The binder covers a patch of a bacterial DUF523 domain-containing protein where proline-rich loops lie beside a short stretch of strand and the edges of several helices. The patch offers a mixture of nonpolar side chains, exposed backbone and a few charges, and the binder, a 72-residue miniprotein, faces it with its first and third helices.

Target sequence: MQKILVSACLFGAPVRYDARPVPVPHPLWQQWLDEGRLVSLCPEMAGGLPAPRAPAEILGAGGGEAVWRGLARVVDKDGHDYTRPFLAGAEQALQLARQHACRVAVLKAGSPSCGHDLIYDGRFSGGKTAGDGVTAALLRANGIHVFDEHQLEQVAAWLASVDS

Starting binder: QEYSEEDYKRAYKIAQYFEQKKLEAFREDGGKADKKELRKEFKQKLKENPDLPEEIKKRLRLYFKVLIRMLQ

Computed backbone of the complex, before any changes:
Amino acid sequence: MQKILVSACLFGAPVRYDARPVPVPHPLWQQWLDEGRLVSLCPEMAGGLPAPRAPAEILGAGGGEAVWRGLARVVDKDGHDYTRPFLAGAEQALQLARQHACRVAVLKAGSPSCGHDLIYDGRFSGGKTAGDGVTAALLRANGIHVFDEHQLEQVAAWLASVDS
Amino acid sequence: QEYSEEDYKRAYKIAQYFEQKKLEAFREDGGKADKKELRKEFKQKLKENPDLPEEIKKRLRLYFKVLIRMLQ
């Protein structure tokens, strides 16, 4: 059975200021939960980040790929550097994904760890730029397909194509 | 509805404790864990925090449900 790596925050992991509800019960979420298909991880908790913590964004061009190359950093508004914990959490996500043979992930949209294709731009102003979060970038570089919580039917289509 | 920073901090510590237990199980024991003991610990953590808002407790219970289903 193909397992799906998921951000723990999509299933109630507490996050500061994220009052978004657990995703509306979608038949696919319940189906995957009942099948035991979900592999959850919170990369930020796995990286040992403290609570409370300020929101972080990627500072520097190139998103999470650039962070892995040492060309960008993950910082909060006051300039505190969280790059190392974010990298450590991403490595644990990849390791867990490999242990469960995950080929797909459903990650939280927009975050500096888990966002894909669009992330906050490092100006702490609500602006976004092209790029992946640190975890999303690592997973993609290792052949894992990354989706977000708005793309569940695309995940189901991908699973059907490989299970048949 | 906004909850206090202390409520989020306590909920985070509870979740982090179990996240760490889960990660240790997969690092060291192939995902094997004493699920009965983990359920007992989770109930105890909620009992130790009776004034946590009920919506936060519901989120923690969903988080724990997903976590426990991963373990062997």
């Amino acid at each position: 059975m193909q397992k799906i790596l998921v951000s723990a925050c999509l299933f109630g992991a507490p996050v500061r200021y994220d009052a978004r509800p657990v995703p509306v019960p979608h038949p696919l979420w319940q189906q995957w939960l009942d099948e035991g298909r979900l592999v959850s991880l919170c990369p930020e908790m796995a990286g040992g980040l403290p609570a409370p913590r300020a929101p972080a964004e990627i500072l520097g061009a190139g998103g999470g790929e650039a962070v892995w190359r040492g060309l960008a950093r993950v910082v909060d508004k006051d300039g505190h550097d969280y790059t190392r914990p974010f990298l450590a959490g991403a490595e644990q996500a990849l390791q867990l994904a490999r242990q469960h043979a995950c080929r797909v992930a459903v990650l939280k949209a927009g975050s500096p760890s888990c966002g894909h294709d669009l992330i906050y731009d490092g100006r702490f102003s609500g602006g976004k730029t092209a790029g992946d979060g640190v975890t999303a970038a690592l997973l993609r570089a290792n052949g894992i397909h990354v989706f977000d919580e708005h793309q569940l039917e695309q995940v189901a289509a991908w699973l059907a194509s490989v299970d048949s | 509805q906004e909850y206090s920073e202390e409520d989020y901090k306590r909920a985070y510590k509870i979740a982090q404790y179990f996240e760490q237990k889960k990660l240790e199980a997969f690092r060291e024991d192939g995902g094997k864990a004493d699920k009965k003991e983990l359920r007992k610990e989770f109930k105890q953590k909620l009992k130790e925090n009776p004034d946590l808002p009920e919506e936060i407790k519901k989120r923690l219970r969903l988080y724990f449900k997903v976590l426990i289903r991963m373990l062997q």

Every structure and every verdict on binding here comes from computation, with no experiment behind it. Each round makes substitutions in the parent sequence, the best binder so far, and is judged against it. Substituted residues are always the binder's, and the partners they touch are the target's.

In round 1, what comes of Q16W in helix 1 and M70Q in helix 3?

Result: The variant ranks lower and is set aside. Q16 only grazes the target, whereas W16 rests against target M45. Q70 keeps methionine's contact with V39 and adds hydrogen bonds to S40 and the H100 backbone. Elsewhere, binder E5 loses its salt bridge to target R16. These mixed changes single out neither substitution.

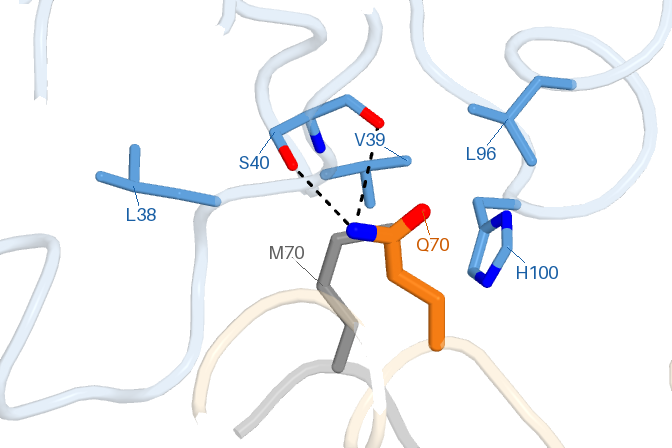
M70Q near target V39, S40 and H100, with the old side chain gray, the new one orange and target residues blue. Only one of the repeated predictions is pictured each time, with dashes for its possible hydrogen bonds; the text follows the consensus of the predictions, so the two can differ.

How do Y12M in helix 1 and M70D in helix 3 fare in round 2?

Result: They come out far behind in the prediction, and the binder cannot be placed reliably. In the parent, Y12 lies against target M45, A51 and R53 and hydrogen-bonds to R53 and the L49 backbone. Methionine has no ring or hydroxyl to do this, though putting a charge beside target V39 may also hurt.

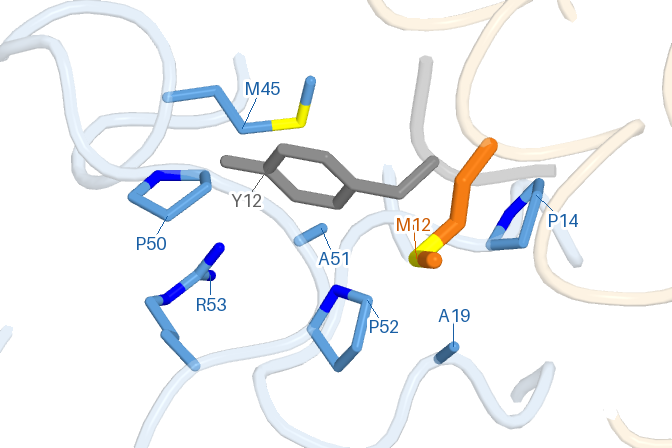
Y12M with target M45, A51 and R53.

What happens when round 3 combines E19Q and K22M in helix 1 with M70Q?

Result: The calculation favors the trio, which becomes the parent sequence. Q19 keeps glutamate's hydrogen bond to the target C42 backbone and adds contact with L41. M22 trades lysine's bond to the S40 backbone for contact with L96, while Q70 now bonds to that backbone. Binder Y8 also engages the target's P14 loop. Removing charges beside nonpolar residues plausibly helps, but the credit is shared.

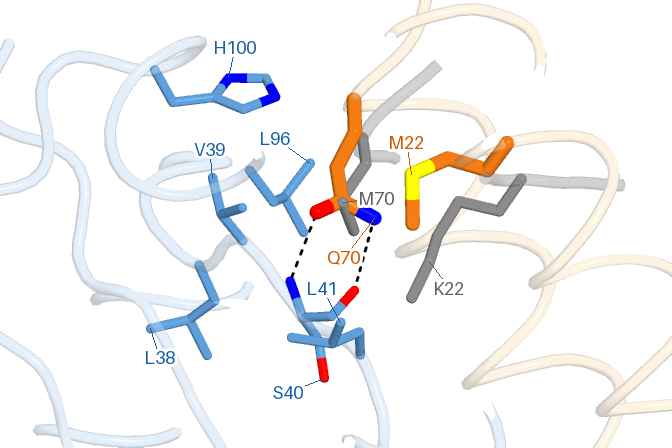
M70Q and K22M near target S40, L96 and H100.

What does round 4 show for Q20M in helix 1 and Y63F in helix 3?

Result: The ranking is about level, so the parent stays. M20 only brushes target A46, and F63 meets A8 and A13 just as tyrosine does. The hydroxyl at binder position 63 therefore seems dispensable.

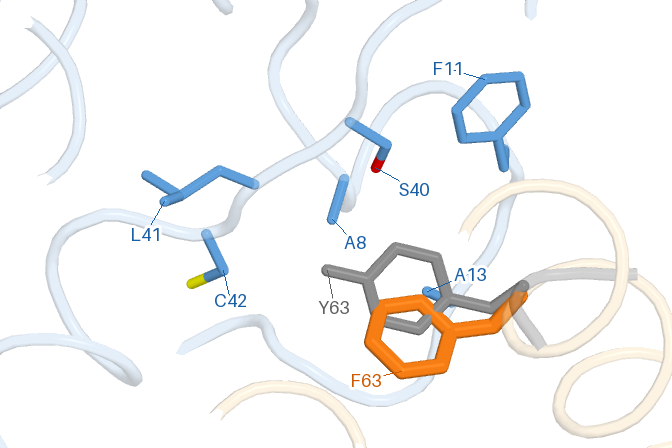
Y63F beside target A8, F11 and A13.

Where do K9R and F26Y, both in helix 1, leave the binder in round 5?

Result: It is predicted to bind about as well, and neither is kept. Lysine and arginine alike just skim target A51. Y26 gains a hydrogen bond to H100 but loses phenylalanine's contact with L96, possibly an even trade.

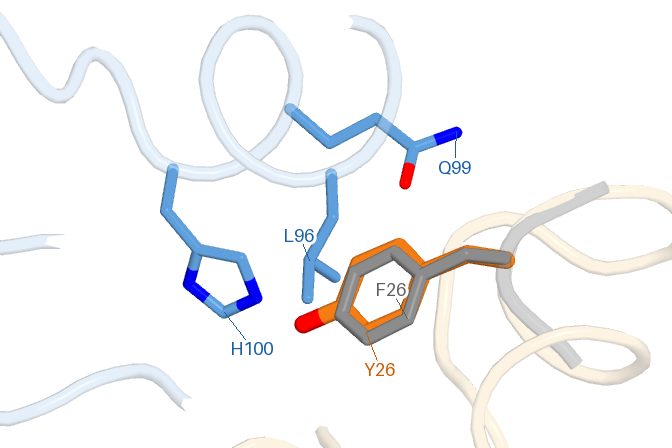
F26Y with target L96, Q99 and H100.

Round 6 tries F26Q in helix 1 and R59L in helix 3: what follows?

Result: The calculation has no real preference, and the parent stands. Q26 still touches target L96 and Q99 and forms hydrogen bonds to Q99 and H100, so a ring appears optional here. L59 retains arginine's contacts with G12 and P21, suggesting that they depend more on the hydrocarbon stem than on the charge.

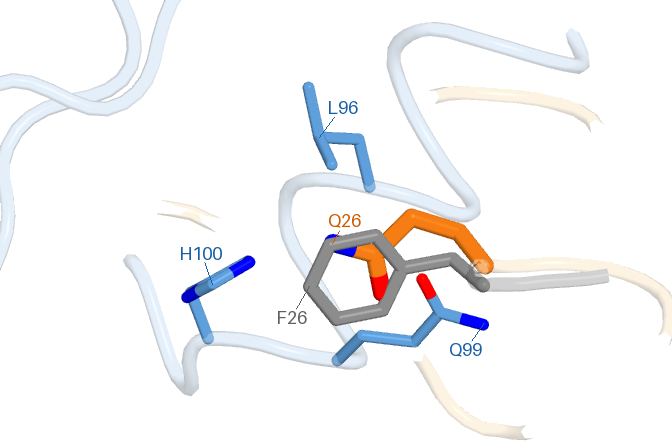
F26Q among target L96, Q99 and H100.

How does the binder respond to Y8W in helix 1 and R59V in helix 3 in round 7?

Result: It is predicted to bind worse, and both are dropped. W8 reaches target P21 but lacks tyrosine's hydrogen bonds to the V15 and R16 backbone. The short V59 exchanges P21 for A13, and binder L60 slips off target P14. Either substitution could be upsetting the fit along this loop.

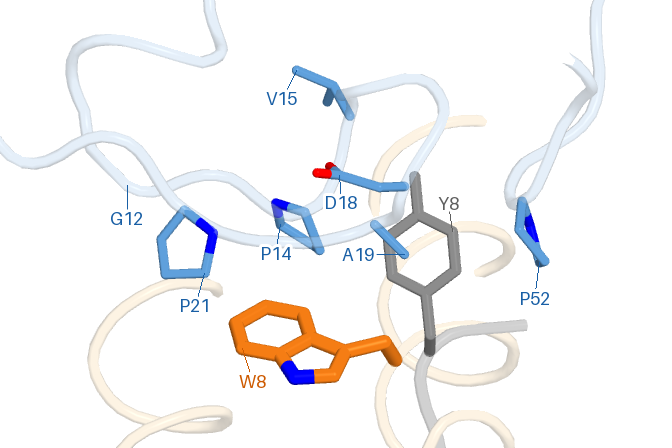
Y8W near target P14, V15, A19 and P21.

What is the effect in round 8 of Y12E and Q20T, both in helix 1?

Result: The pair ranks far lower. E12 touches target P14, V15 and A51 but gives up M45, P50 and the hydrogen bonds to L49 and R53. Position 20 makes no lasting contact with either side chain, so the likelier cause is exchanging the ring for a charge in largely nonpolar surroundings.

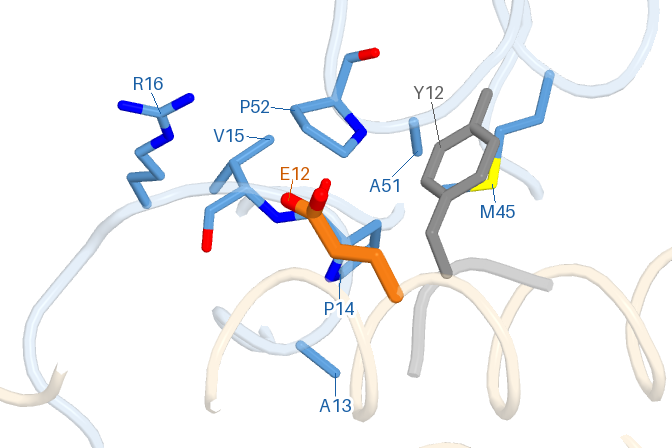
Y12E with target P14, V15, M45 and A51.

In round 9, how do Y12N and Q16L in helix 1 compare with the parent?

Result: The calculation strongly disfavors them. N12 hydrogen-bonds to the target backbone at P14 and A51 but no longer reaches M45, L49 or R53. L16 still touches M45, yet cannot make glutamine's bond to its backbone. New polar contacts apparently do not make up for these losses.

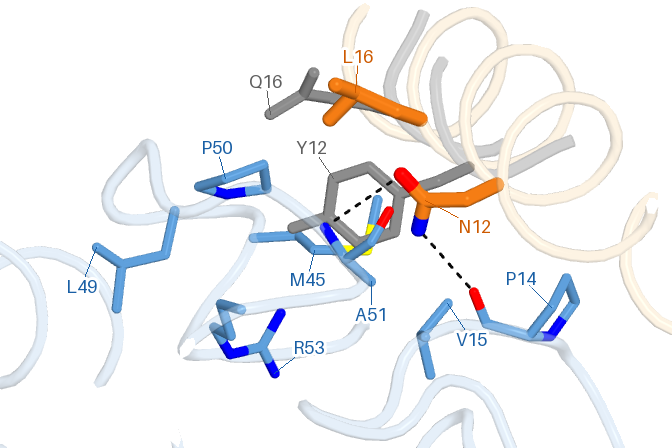
Y12N and Q16L near target P14, M45, L49 and A51.

What does round 10 bring with Y8L in helix 1 and R69Q in helix 3?

Result: This variant comes out ahead in the prediction and takes over as parent. L8 sits against target A19 and R20, without tyrosine's backbone hydrogen bonds. Q69 loses arginine's bond to the L33 backbone and is left at the fringe of the interface. Since contacts are mostly lost, they do not explain the gain.

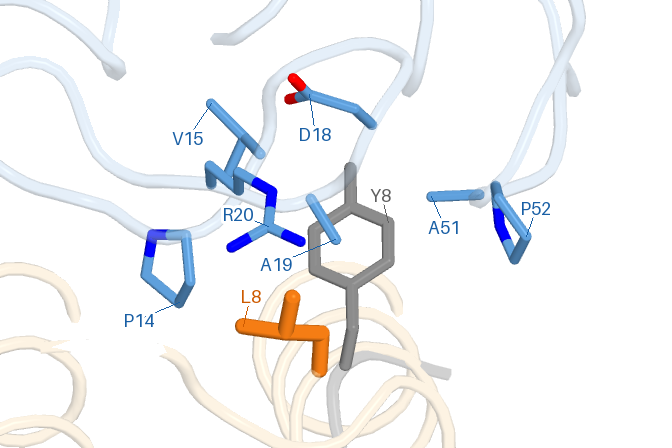
Y8L beside target V15, A19 and R20.

How do I56L and K65R, both in helix 3, turn out in round 11?

Result: The binder is predicted to bind better, and both are carried forward. Neither old residue has a consistent partner. Now L56 meets target P21, while R65 lies along L33 and forms a salt bridge with D34. Arginine suits such a spot, offering a nonpolar stem and a positive tip, though either substitution may account for the gain.

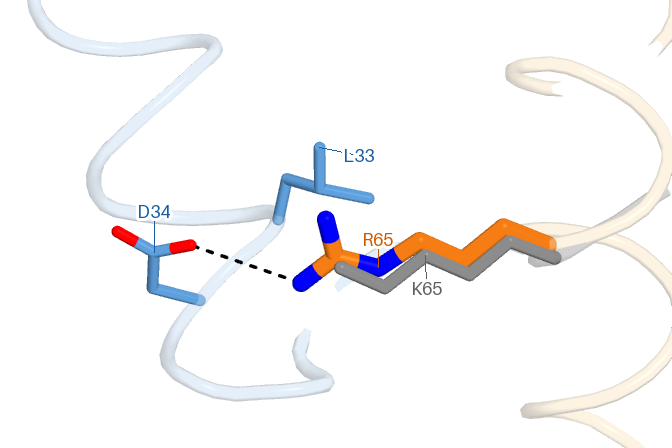
K65R with target L33 and D34.

What do Y12I and Q19F in helix 1 do in round 12?

Result: They fall far behind in the prediction. I12 keeps only target V15 and A51 from tyrosine's broad footprint and loses its hydrogen bonds. F19 adds contact with A46 but forfeits the bond to the C42 backbone. Nonpolar character alone seems insufficient for this pair of positions.

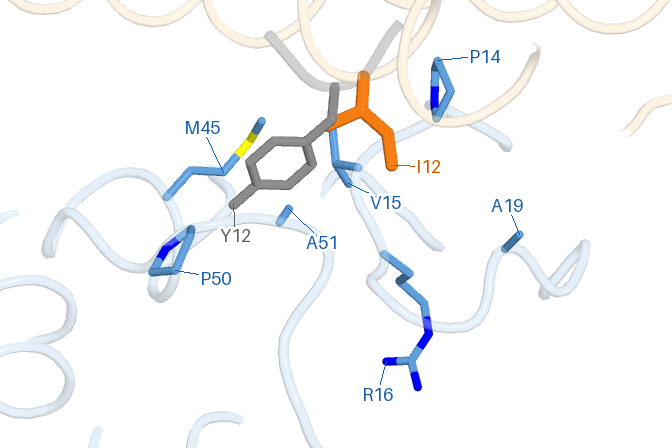
Y12I among target V15, A19, M45 and A51.

Round 13 pairs Q16K in helix 1 with R59Q in helix 3: how does it place?

Result: It ranks lower than the parent. K16 stays against target M45 but loses glutamine's hydrogen bonds to the M45 and L49 backbone. The shorter Q59 keeps G12 and P21 but no longer reaches P23. Either loss could matter.

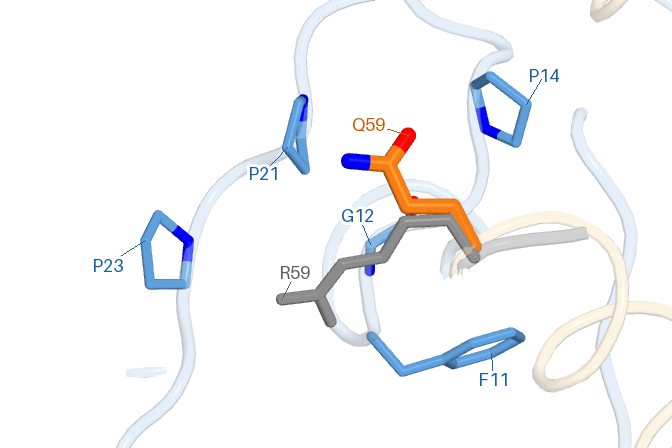
R59Q near target G12, P21 and P23.

What becomes of Q19R and F26M in helix 1, with R65P in helix 3, in round 14?

Result: The set is heavily disfavored by the calculation, which finds no dependable binding arrangement. New contacts therefore cannot be read. Proline removes the charge that pairs with target D34 and may distort the helix, while R19 would bring a long, charged side chain beside target L41 and M45.

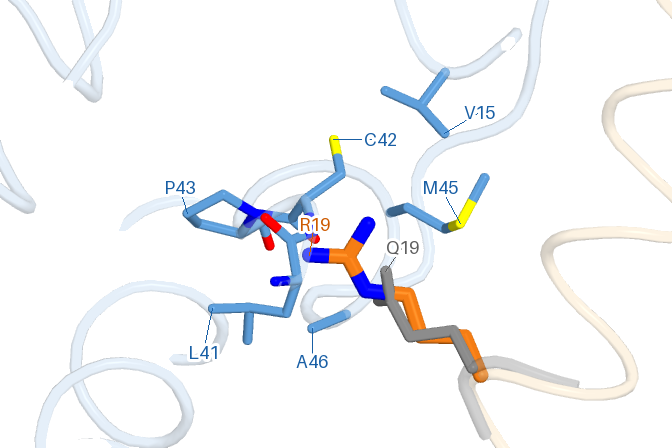
Q19R near target L41, C42 and M45, with the variant laid onto the earlier design's pose.

In round 15, what is the verdict on Y12I with Q16V in helix 1?

Result: Binding is predicted to be much worse. I12 touches just target P14 and A51, and V16 keeps contact with M45 without glutamine's backbone bonds. Neither side chain can hydrogen-bond to the L49 backbone, which probably loosens the hold on that loop.

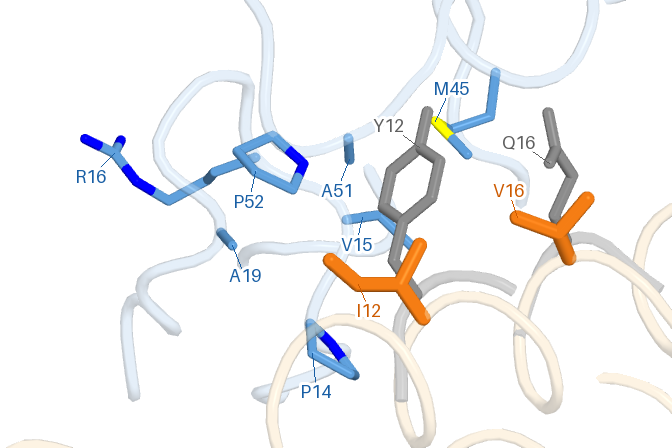
Y12I and Q16V with target P14, M45 and A51.

How does round 16 go, with Q16D in helix 1 and L56E and V66I in helix 3?

Result: The variant ranks far lower. D16 loses the bonds to the target M45 and L49 backbone, as expected if these are carbonyls, to which aspartate cannot donate a hydrogen. E56 leaves P21 and only grazes P14. I66 adds L33 to valine's contacts with F11 and L38, so the new acids are the likelier liabilities.

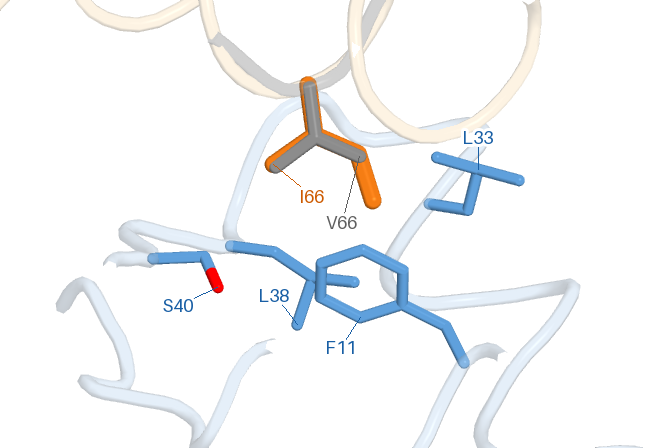
V66I beside target F11, L33 and L38.

What do Q19M in helix 1 and L60Y in helix 3 yield in round 17?

Result: They come out far behind in the prediction. M19 spreads over target L41, C42, M45 and A46 but lacks the C42 hydrogen bond. Y60 meets P14 as leucine does, while binder A11 loses P14 and binder Y3 loses P21. The missing bond or the bulkier ring could be responsible.

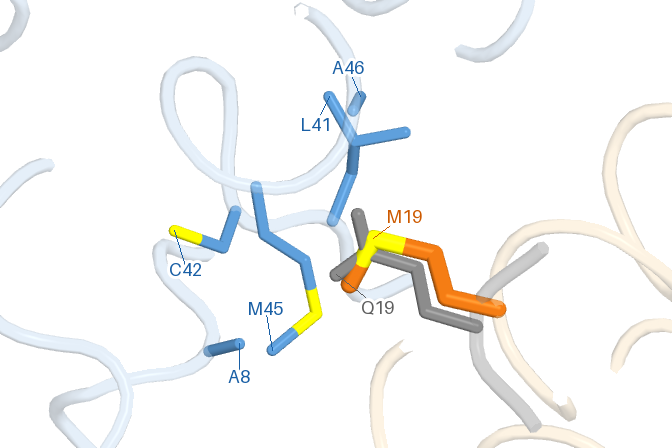
Q19M with target L41, C42, M45 and A46.

The best design overall is the one from round 11, which carries Y8L, E19Q, K22M, I56L, K65R, R69Q and M70Q. It ranks far higher than the starting binder, and its interface is modelled with confidence.

Final binder: QEYSEEDLKRAYKIAQYFQQKMLEAFREDGGKADKKELRKEFKQKLKENPDLPEELKKRLRLYFRVLIQQLQ

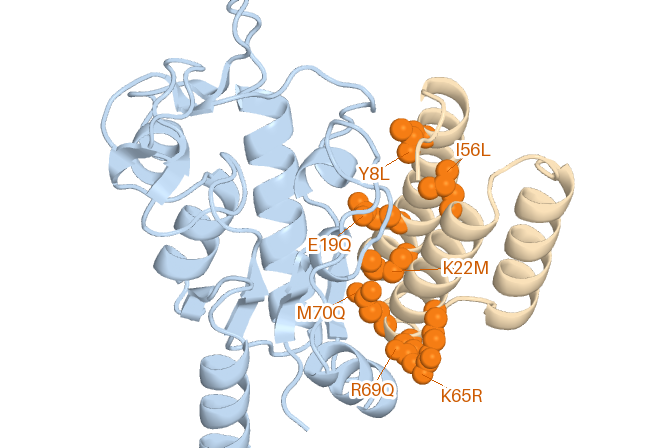
The whole final complex, with the target pale blue, the binder pale orange and the side chains that differ from the start as orange spheres.

What, then, does this target want? The predictions favor tyrosine at binder position 12 above all, its ring among target V15, M45, P50 and A51, with hydrogen bonds to L49 and R53. They also favor glutamines at binder positions 16 and 19, neutral amides that bond to exposed backbone at target M45, L49 and C42. Every round replacing this tyrosine or either glutamine ranks lower, although always with other substitutions present.

Around that core, the favored binder puts leucines at 8, 56 and 60 against the target loop from P14 to P21, methionine at 22 against L96, arginine at 65 beside D34 and glutamine at 70 beside S40. Its L62, V66 and aromatic residue at 63 cover target F11. There appears to be latitude at binder positions 9, 20 and 26, and for leucine at 59 or phenylalanine at 63. The predictions argue against new charges beside nonpolar patches, proline within helix 3, and trading the core's hydrogen bonds for extra nonpolar contact.